Scientist: The target is a ricin B lectin domain-containing protein from Coprinopsis marcescibilis: MSFPTGHYFIRSVTQSPDNAIGRYVAEDRSLNPKQIVNGVVESEVQEEWIIENAGPSGYALRNAGARVGALEGKLFAFLIDDPRQFWRIVPFGDKSYRILNASDETSGWVFKQGELEQVEVKKLDQSGGEKELWVITSAER

The starting design is an 82-residue minibinder: SYEEERKEKLRDEVELALEIIEERREELGDEFLEFRERAEEIRRKVERARGEEIREVFREYQILSVRYMDAVKERRRERRRQ

Modelled complex:
Amino acid sequence: MSFPTGHYFIRSVTQSPDNAIGRYVAEDRSLNPKQIVNGVVESEVQEEWIIENAGPSGYALRNAGARVGALEGKLFAFLIDDPRQFWRIVPFGDKSYRILNASDETSGWVFKQGELEQVEVKKLDQSGGEKELWVITSAER
Amino acid sequence: SYEEERKEKLRDEVELALEIIEERREELGDEFLEFRERAEEIRRKVERARGEEIREVFREYQILSVRYMDAVKERRRERRRQ
Repeated sequence: MSFPTGHYFIRSVTQSPDNAIGRYVAEDRSLNPKQIVNGVVESEVQEEWIIENAGPSGYALRNAGARVGALEGKLFAFLIDDPRQFWRIVPFGDKSYRILNASDETSGWVFKQGELEQVEVKKLDQSGGEKELWVITSAER
Repeated sequence: SYEEERKEKLRDEVELALEIIEERREELGDEFLEFRERAEEIRRKVERARGEEIREVFREYQILSVRYMDAVKERRRERRRQ
């Protein structure tokens, strides 16, 4: 029921070639914060995540060294001005999880299908189906 | 101090944003002037901001960043449809 601090892969349960998420790796220069987007192939996004177990506070999530947080209903990686947001990772069904905002557990990560679409952070009402669910696997060898 | 370091980082980021917006002048098309004007307004606010105001200016910058990237993505989608 808990994730030890370490390295993981996070993917949508949606059966789609773009179900990996992370920072878009081909962006030459961009502003902060960086969008967390879907990837059409593994090379388009940074797929490796760090999950830091913060005990009662929940989890801090990082992608490519940047703390992950919600802004305006969308998921971002913050290279500056750490958002100080925590997440709950809650089992839902078999082998899948919801990733919830620790300060508003009715809200969580929702996969958005389409070319380089950004992960949304919004109220989970089950209408998204598999798009509200995530597969989290250890990246350790 | 932490607040002074935050302000310095924000100032540097807004200056970088102005550079990036200018480099993308052609790509931004009709939206270029709006983005540049907004970034310049934020730069002025950074210099005036004290204490808690710094956090609010950071949020304004973050919103600019979101809007900028959305505009860039939409322009790239339009090119692919042609």

What does the site look like?

Colleague: The binder's first helix lies against the target loop carrying Arg29, Leu31 and Asn32, and reaches target Ile80 and Asp81. Its third helix meets both patches, plus target strand residues Gln35, Leu71, Lys74 and Phe76. All structures and binding effects here are computed, with no experimental test. Each trial changes the best binder so far, called the reference.

Scientist: Which way does Arg24Tyr + Val66Ile shift predicted affinity?

Colleague: Neither way; it likely stays similar, so the start remains the reference. Binder position 24 gives up a salt bridge to target Glu27 and a hydrogen bond to the Arg29 backbone. The larger binder Ile66 keeps target Leu71 and Phe76 and adds Glu72, so the effects may cancel.

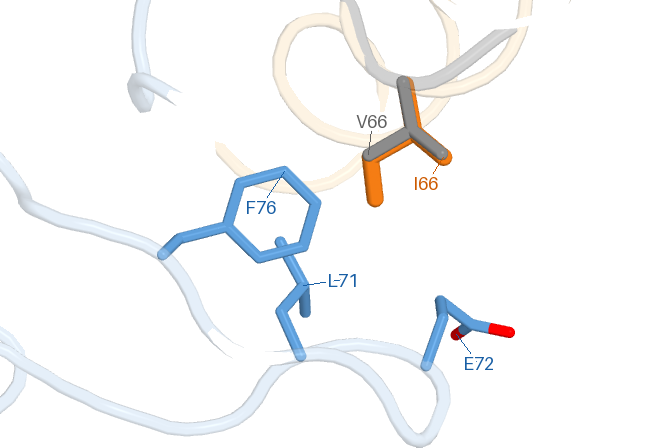
Val66Ile, with the old side chain gray, the new one orange, and target Leu71, Glu72 and Phe76 blue. Only one of the repeated predictions is pictured each time, with dashes for its possible hydrogen bonds; the description keeps to bonds found in a majority of the models.

Scientist: Is modeled binding enhanced by Ala17Arg + Phe58His?

Colleague: No, it is predicted to be essentially unaltered, and neither change is kept. Binder Arg17 trades packing against target Leu31 for a salt bridge to Glu27 and a hydrogen bond to Asn32. Binder His58 loses target Ile80 and only grazes Asp81.

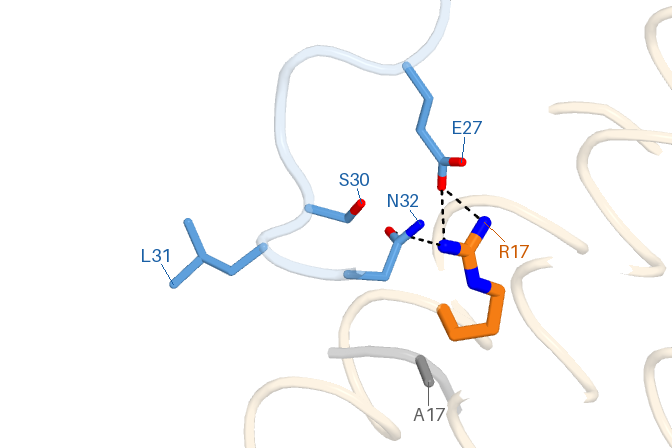
Ala17Arg beside target Glu27, Ser30, Leu31 and Asn32.

Scientist: Does Ile20Glu + Phe58Arg lose predicted affinity?

Colleague: Yes, a loss is expected. In the reference, binder Ile20 rests against target Arg29, Ser30 and Leu31, and binder Phe58 against target Ile80 and Asp81. Charges may suit these packing positions poorly, but the variant cannot be placed reliably.

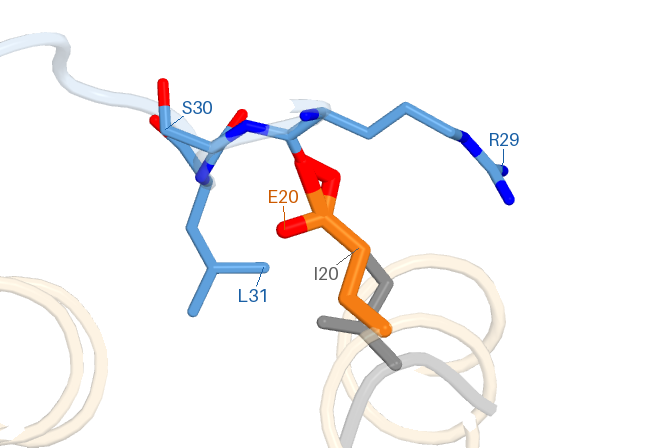
Ile20Glu with target Arg29, Ser30 and Leu31.

Scientist: Would swapping the reference for Phe58His alone improve our hit?

Colleague: No, it is a lateral move in the predictions, so Phe58 stays. Here binder His58 lies against target Ile80 and Asp81 as phenylalanine does, suggesting that a smaller, more polar ring can serve.

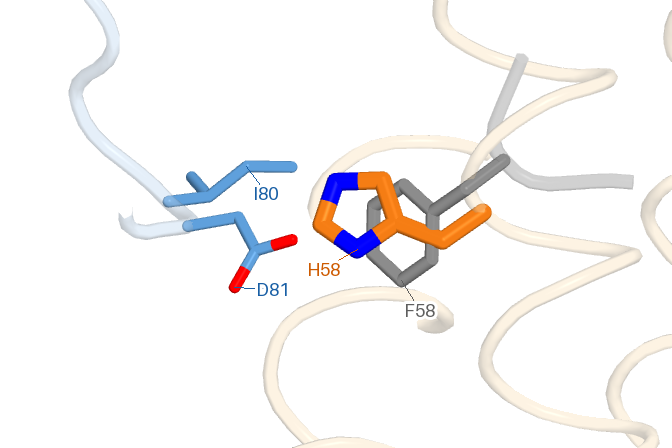
Phe58His next to target Ile80 and Asp81.

Scientist: In which direction should Glu13Phe move affinity?

Colleague: Downward, by prediction. Binder Glu13 hydrogen-bonds to target Asn32 while nestling against it and Ile80. A phenyl ring cannot make that bond, a plausible cause, though the variant's placement is uncertain.

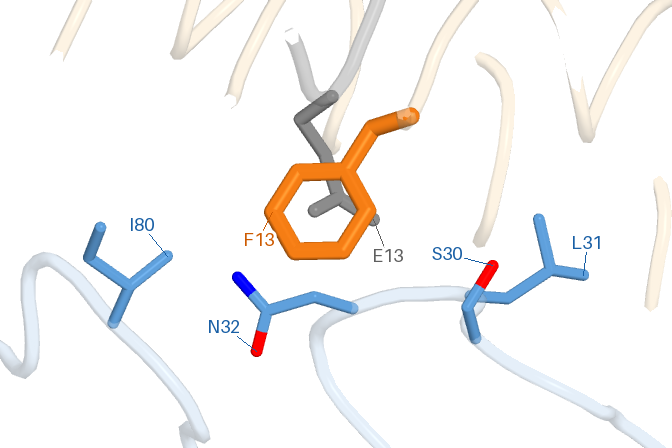
Glu13Phe among target Ser30, Leu31, Asn32 and Ile80.

Scientist: Does Glu19Leu + Gln62Phe enhance computed binding?

Colleague: Yes, the predicted gain is large, and this becomes the reference. Binder Gln62 touches target Pro33 and Leu71, whereas Phe62 spreads across target Asn32, Pro33, Phe78, Ile80 and Asp81. Binder Leu19 forfeits the salt bridge to target Arg29. A ring filling a largely hydrophobic patch is an attractive explanation, but this trial does not separate the changes.

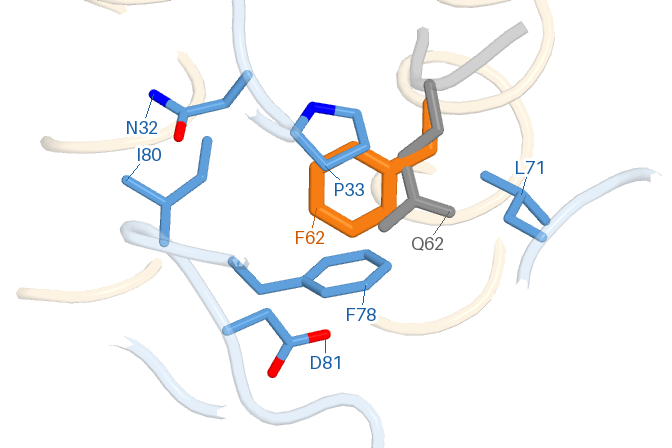
Gln62Phe amid target Asn32, Pro33, Leu71, Phe78, Ile80 and Asp81.

Scientist: Is Ile63Val expected to lose affinity?

Colleague: Yes, predicted affinity falls sharply. Binder Ile63 only brushes target Glu72, and valine only brushes that residue and Leu71. Binder Met69 slips off target Gln35, but the contacts hardly explain so large a drop.

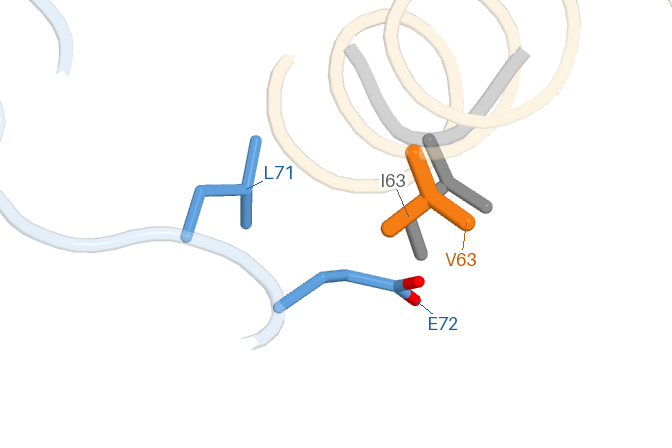
Ile63Val near target Leu71 and Glu72.

Scientist: Would Arg24His improve on the reference?

Colleague: Yes, an improvement is predicted, and His24 is carried forward. In this background, neither residue at binder position 24 holds a lasting contact with the target, and binder Arg77 loses its salt bridge to target Glu117. The contacts leave the gain unexplained.

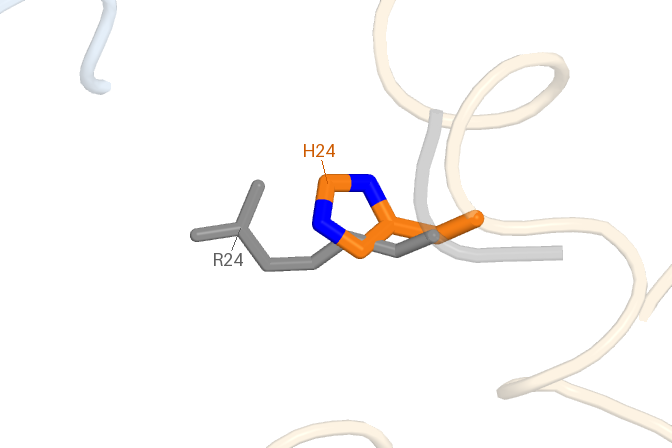
Arg24His, with no target residue close enough to be drawn.

Scientist: Where does Phe58Val + Met69Arg send predicted affinity?

Colleague: Steeply downward in the model. Binder Val58 keeps target Asp81 but loses Ile80. Binder Arg69 replaces methionine's packing against target Leu31 and Gln35 with hydrogen bonds to the Leu31 and Pro33 backbone. Lost nonpolar contact at either position could be responsible.

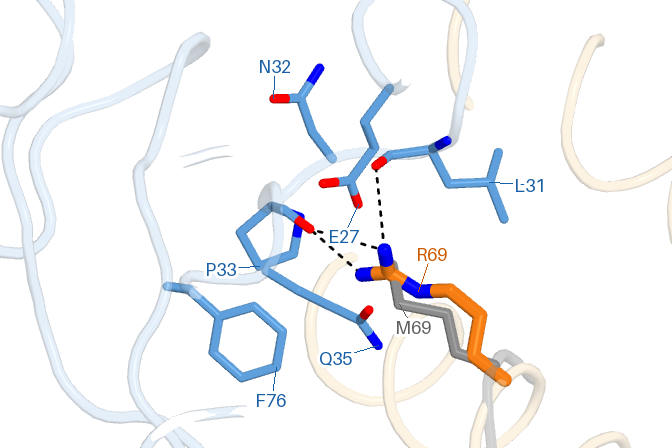
Met69Arg with target Glu27, Leu31, Asn32, Pro33, Gln35 and Phe76.

Scientist: Is binding expected to strengthen with Tyr61Leu?

Colleague: No, it is predicted to weaken greatly. Binder Tyr61 only skims target Leu31 and Asn32, and leucine makes no consistent contact. However, binder Glu13 loses its packing and backbone hydrogen bond with target Asn32, and binder Lys9 leaves target Ile80. Position 61 may therefore support its neighbors.

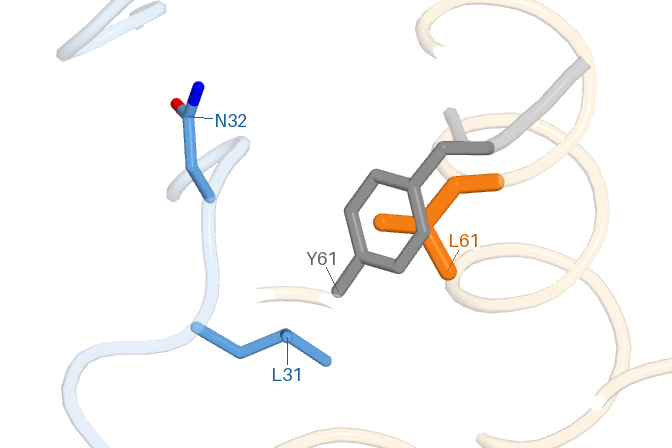
Tyr61Leu beside target Leu31 and Asn32.

Scientist: Does Glu13Tyr cost any modeled affinity?

Colleague: Yes, a large loss is predicted. Binder Tyr13 still lies against target Asn32 and Ile80, but glutamate's hydrogen bonds to the Asn32 side chain and backbone are gone. As with phenylalanine, aromatic bulk seems a poor substitute for polar bonding.

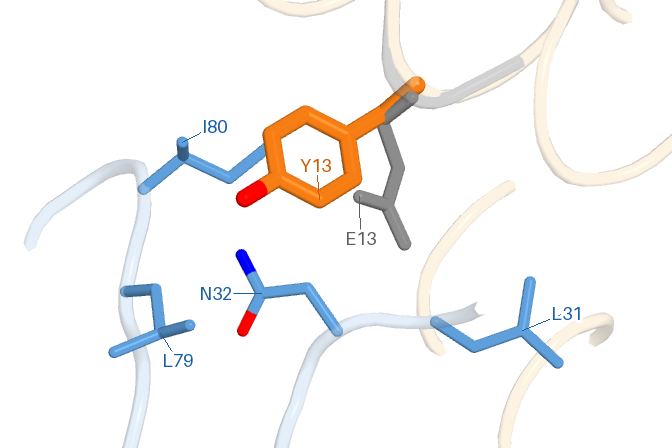
Glu13Tyr among target Leu31, Asn32, Leu79 and Ile80.

Scientist: Would adopting Leu16Ala + Phe62Met improve our hit?

Colleague: No, it is a major predicted setback. In the reference, binder Leu16 covers target Leu31, and binder Phe62 fills the patch around target Phe78. Shortening one and removing the other's ring may erode that packing, but there is no dependable pose to show it.

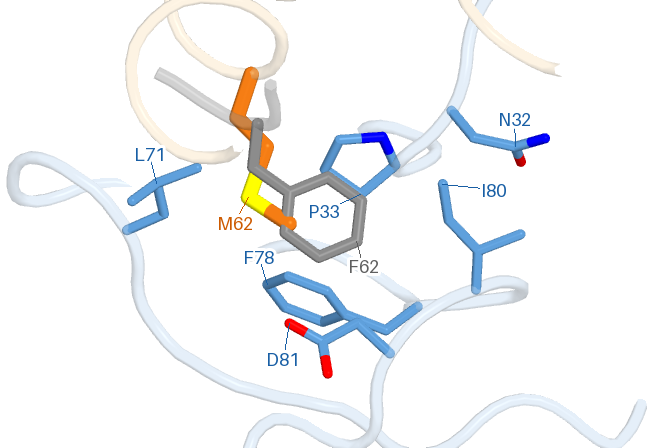
Phe62Met amid target Asn32, Pro33, Leu71, Phe78, Ile80 and Asp81.

Scientist: Which way is Glu23Pro predicted to shift affinity?

Colleague: Downward; a drop is expected. Binder Glu23's salt bridge to target Arg29 disappears, as does binder Leu16's contact with target Leu31. Proline lacks a backbone amide hydrogen, so it may also disturb the first helix.

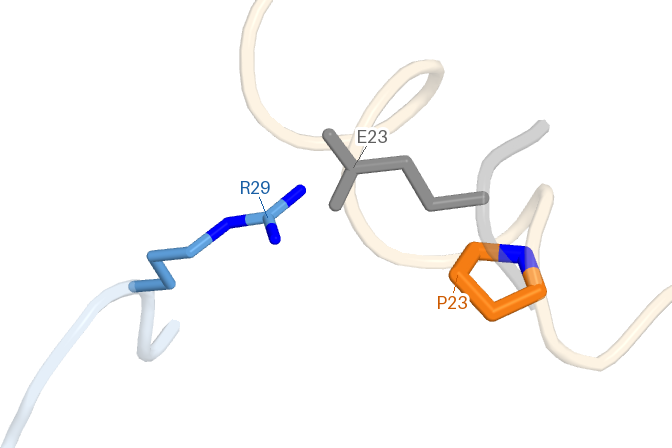
Glu23Pro near target Arg29.

Scientist: Does Tyr61Met enhance modeled binding?

Colleague: No, the prediction is about the same, and Tyr61 stays. Binder Met61 has no persistent target contact, while target Leu31 gains binder Glu13 and Ser65 as partners and loses binder Tyr68 and Met69. Unlike leucine, methionine preserves binder Glu13's hold on target Asn32, perhaps because its unbranched chain fits better.

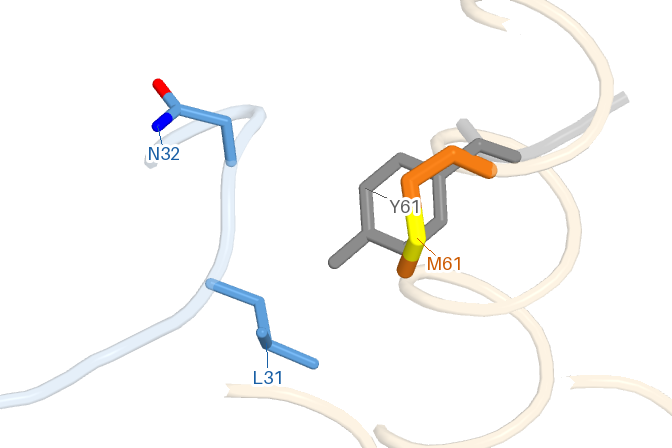
Tyr61Met beside target Leu31 and Asn32.

Scientist: Does Arg6Leu + Phe62Trp lose computed affinity?

Colleague: Yes, the expected loss is large. Binder Leu6 touches target Asp81 but cannot form arginine's salt bridge. Binder Trp62 gains target Leu71 while losing Asn32 and Ile80. The missing charge, the bulkier ring or both could be at fault.

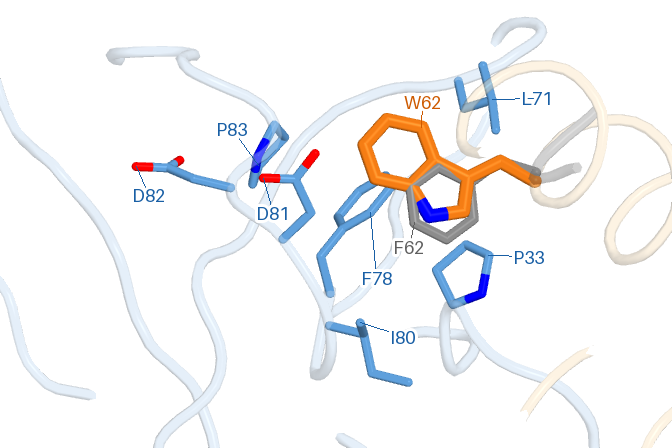
Phe62Trp with target Pro33, Leu71, Phe78 and Ile80 through Pro83.

Scientist: Would switching to Arg55Glu be an improvement?

Colleague: No, a severe setback is predicted. Binder Arg55 lies against target Arg84 despite their like charges, so reversal might seem helpful. But target Asp81 is also nearby and could repel glutamate. That is tentative, since the variant has no trustworthy placement.

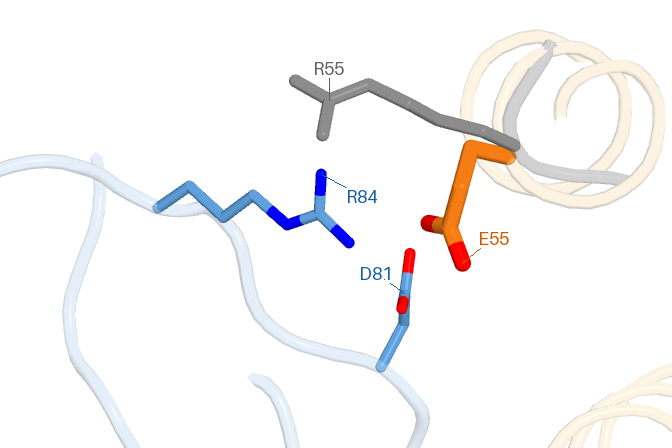
Arg55Glu laid onto the earlier design's pose, with target Asp81 and Arg84.

Scientist: In which direction does Arg6Phe take modeled affinity?

Colleague: Far downward, the predictions say. Phenylalanine cannot replace binder Arg6's salt bridge to target Asp81. The new contacts are unresolved, but this and the leucine variant are both consistent with a need for positive charge here.

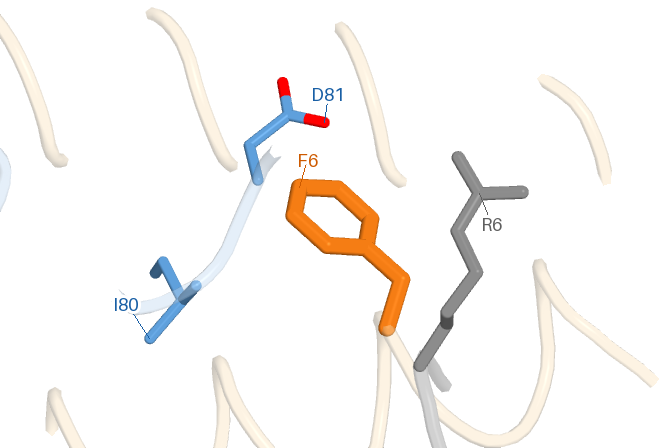
Arg6Phe next to target Ile80 and Asp81.

Scientist: Is predicted binding enhanced by Leu19Glu + Arg59His?

Colleague: Yes, it is expected to improve, and this becomes the reference. Restoring binder Glu19 recovers the salt bridge to target Arg29. Binder position 59 only grazes target Leu71 before and after, while binder Ile63 now settles against target Leu71 and Glu72. Either change could contribute.

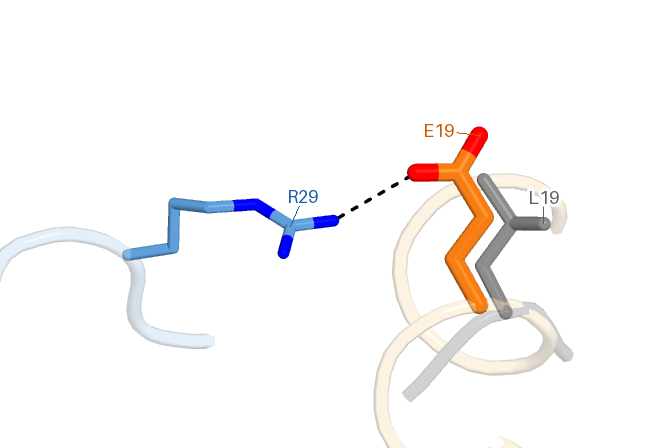
Leu19Glu near target Arg29.

Scientist: Does Glu13Ala + Ile20Thr give up predicted affinity?

Colleague: Yes, a great deal in the model. Binder Ala13 loses the hydrogen bonds to target Asn32 and scarcely reaches Ile80. Binder Thr20 exchanges packing against target Arg29 and Leu31 for a hydrogen bond to Ser30. Binder Leu16 and Ala17 also leave target Leu31, and binder Glu19 loses its salt bridge, suggesting a wider loosening along this loop.

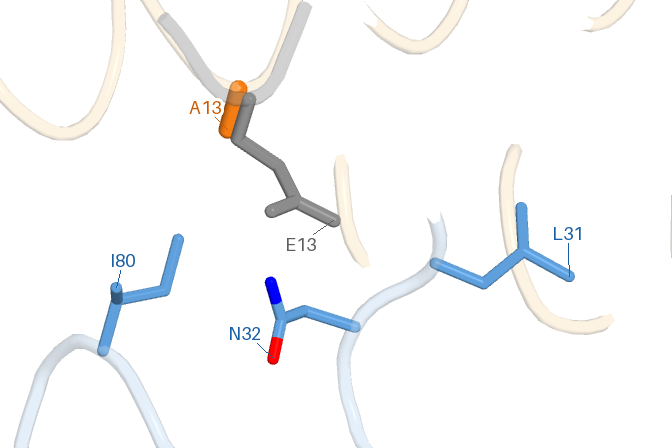
Glu13Ala with target Leu31, Asn32 and Ile80.

Scientist: Which design comes out best overall?

Colleague: The one carrying Arg24His + Arg59His + Gln62Phe, predicted to be far better than the start, with a confidently modeled interface: SYEEERKEKLRDEVELALEIIEEHREELGDEFLEFRERAEEIRRKVERARGEEIREVFHEYFILSVRYMDAVKERRRERRRQ

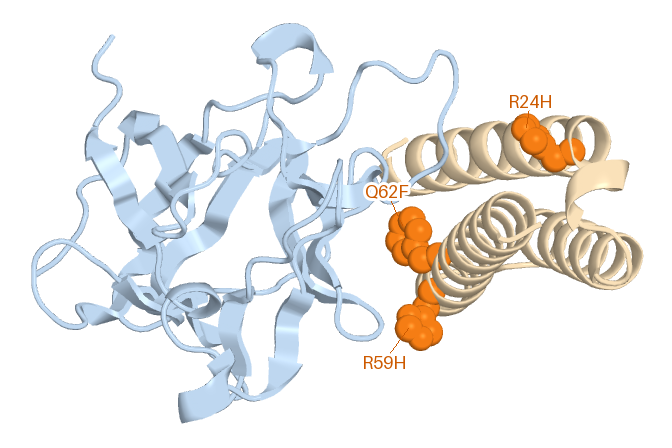
The final complex, with the target pale blue, the binder pale orange, and side chains that differ from the start as orange spheres.

Scientist: What does this target want from a binder?

Colleague: The predictions favor a nonpolar center bordered by specific polar partners. The best designs put binder Phe62 on target Pro33, Phe78 and Ile80, although position 62 never changes alone. Beside it, binder position 58 accepts a phenylalanine or histidine ring, and binder Val66 covers target Leu71 and Phe76. Binder Leu16, Ala17, Ile20, Tyr68 and Met69 surround target Leu31.

Among polar contacts, they favor binder Glu13 hydrogen-bonding to target Asn32, binder Arg6 and Arg55 pairing with target Asp81, and binder Glu19 and Glu23 pairing with target Arg29. They also prefer binder His24, Ile63, and tyrosine or methionine at 61, so sparse contact does not make a position free to change.

In the binder, the predictions argue against aromatics at 13, removing the positive charge at 6, glutamate at 55, proline at 23, leucine at 61 and valine at 63. Smaller or more polar replacements at 16, 20 and 69, valine or arginine at 58, and methionine or tryptophan at 62 also look risky, though that evidence comes only from paired changes.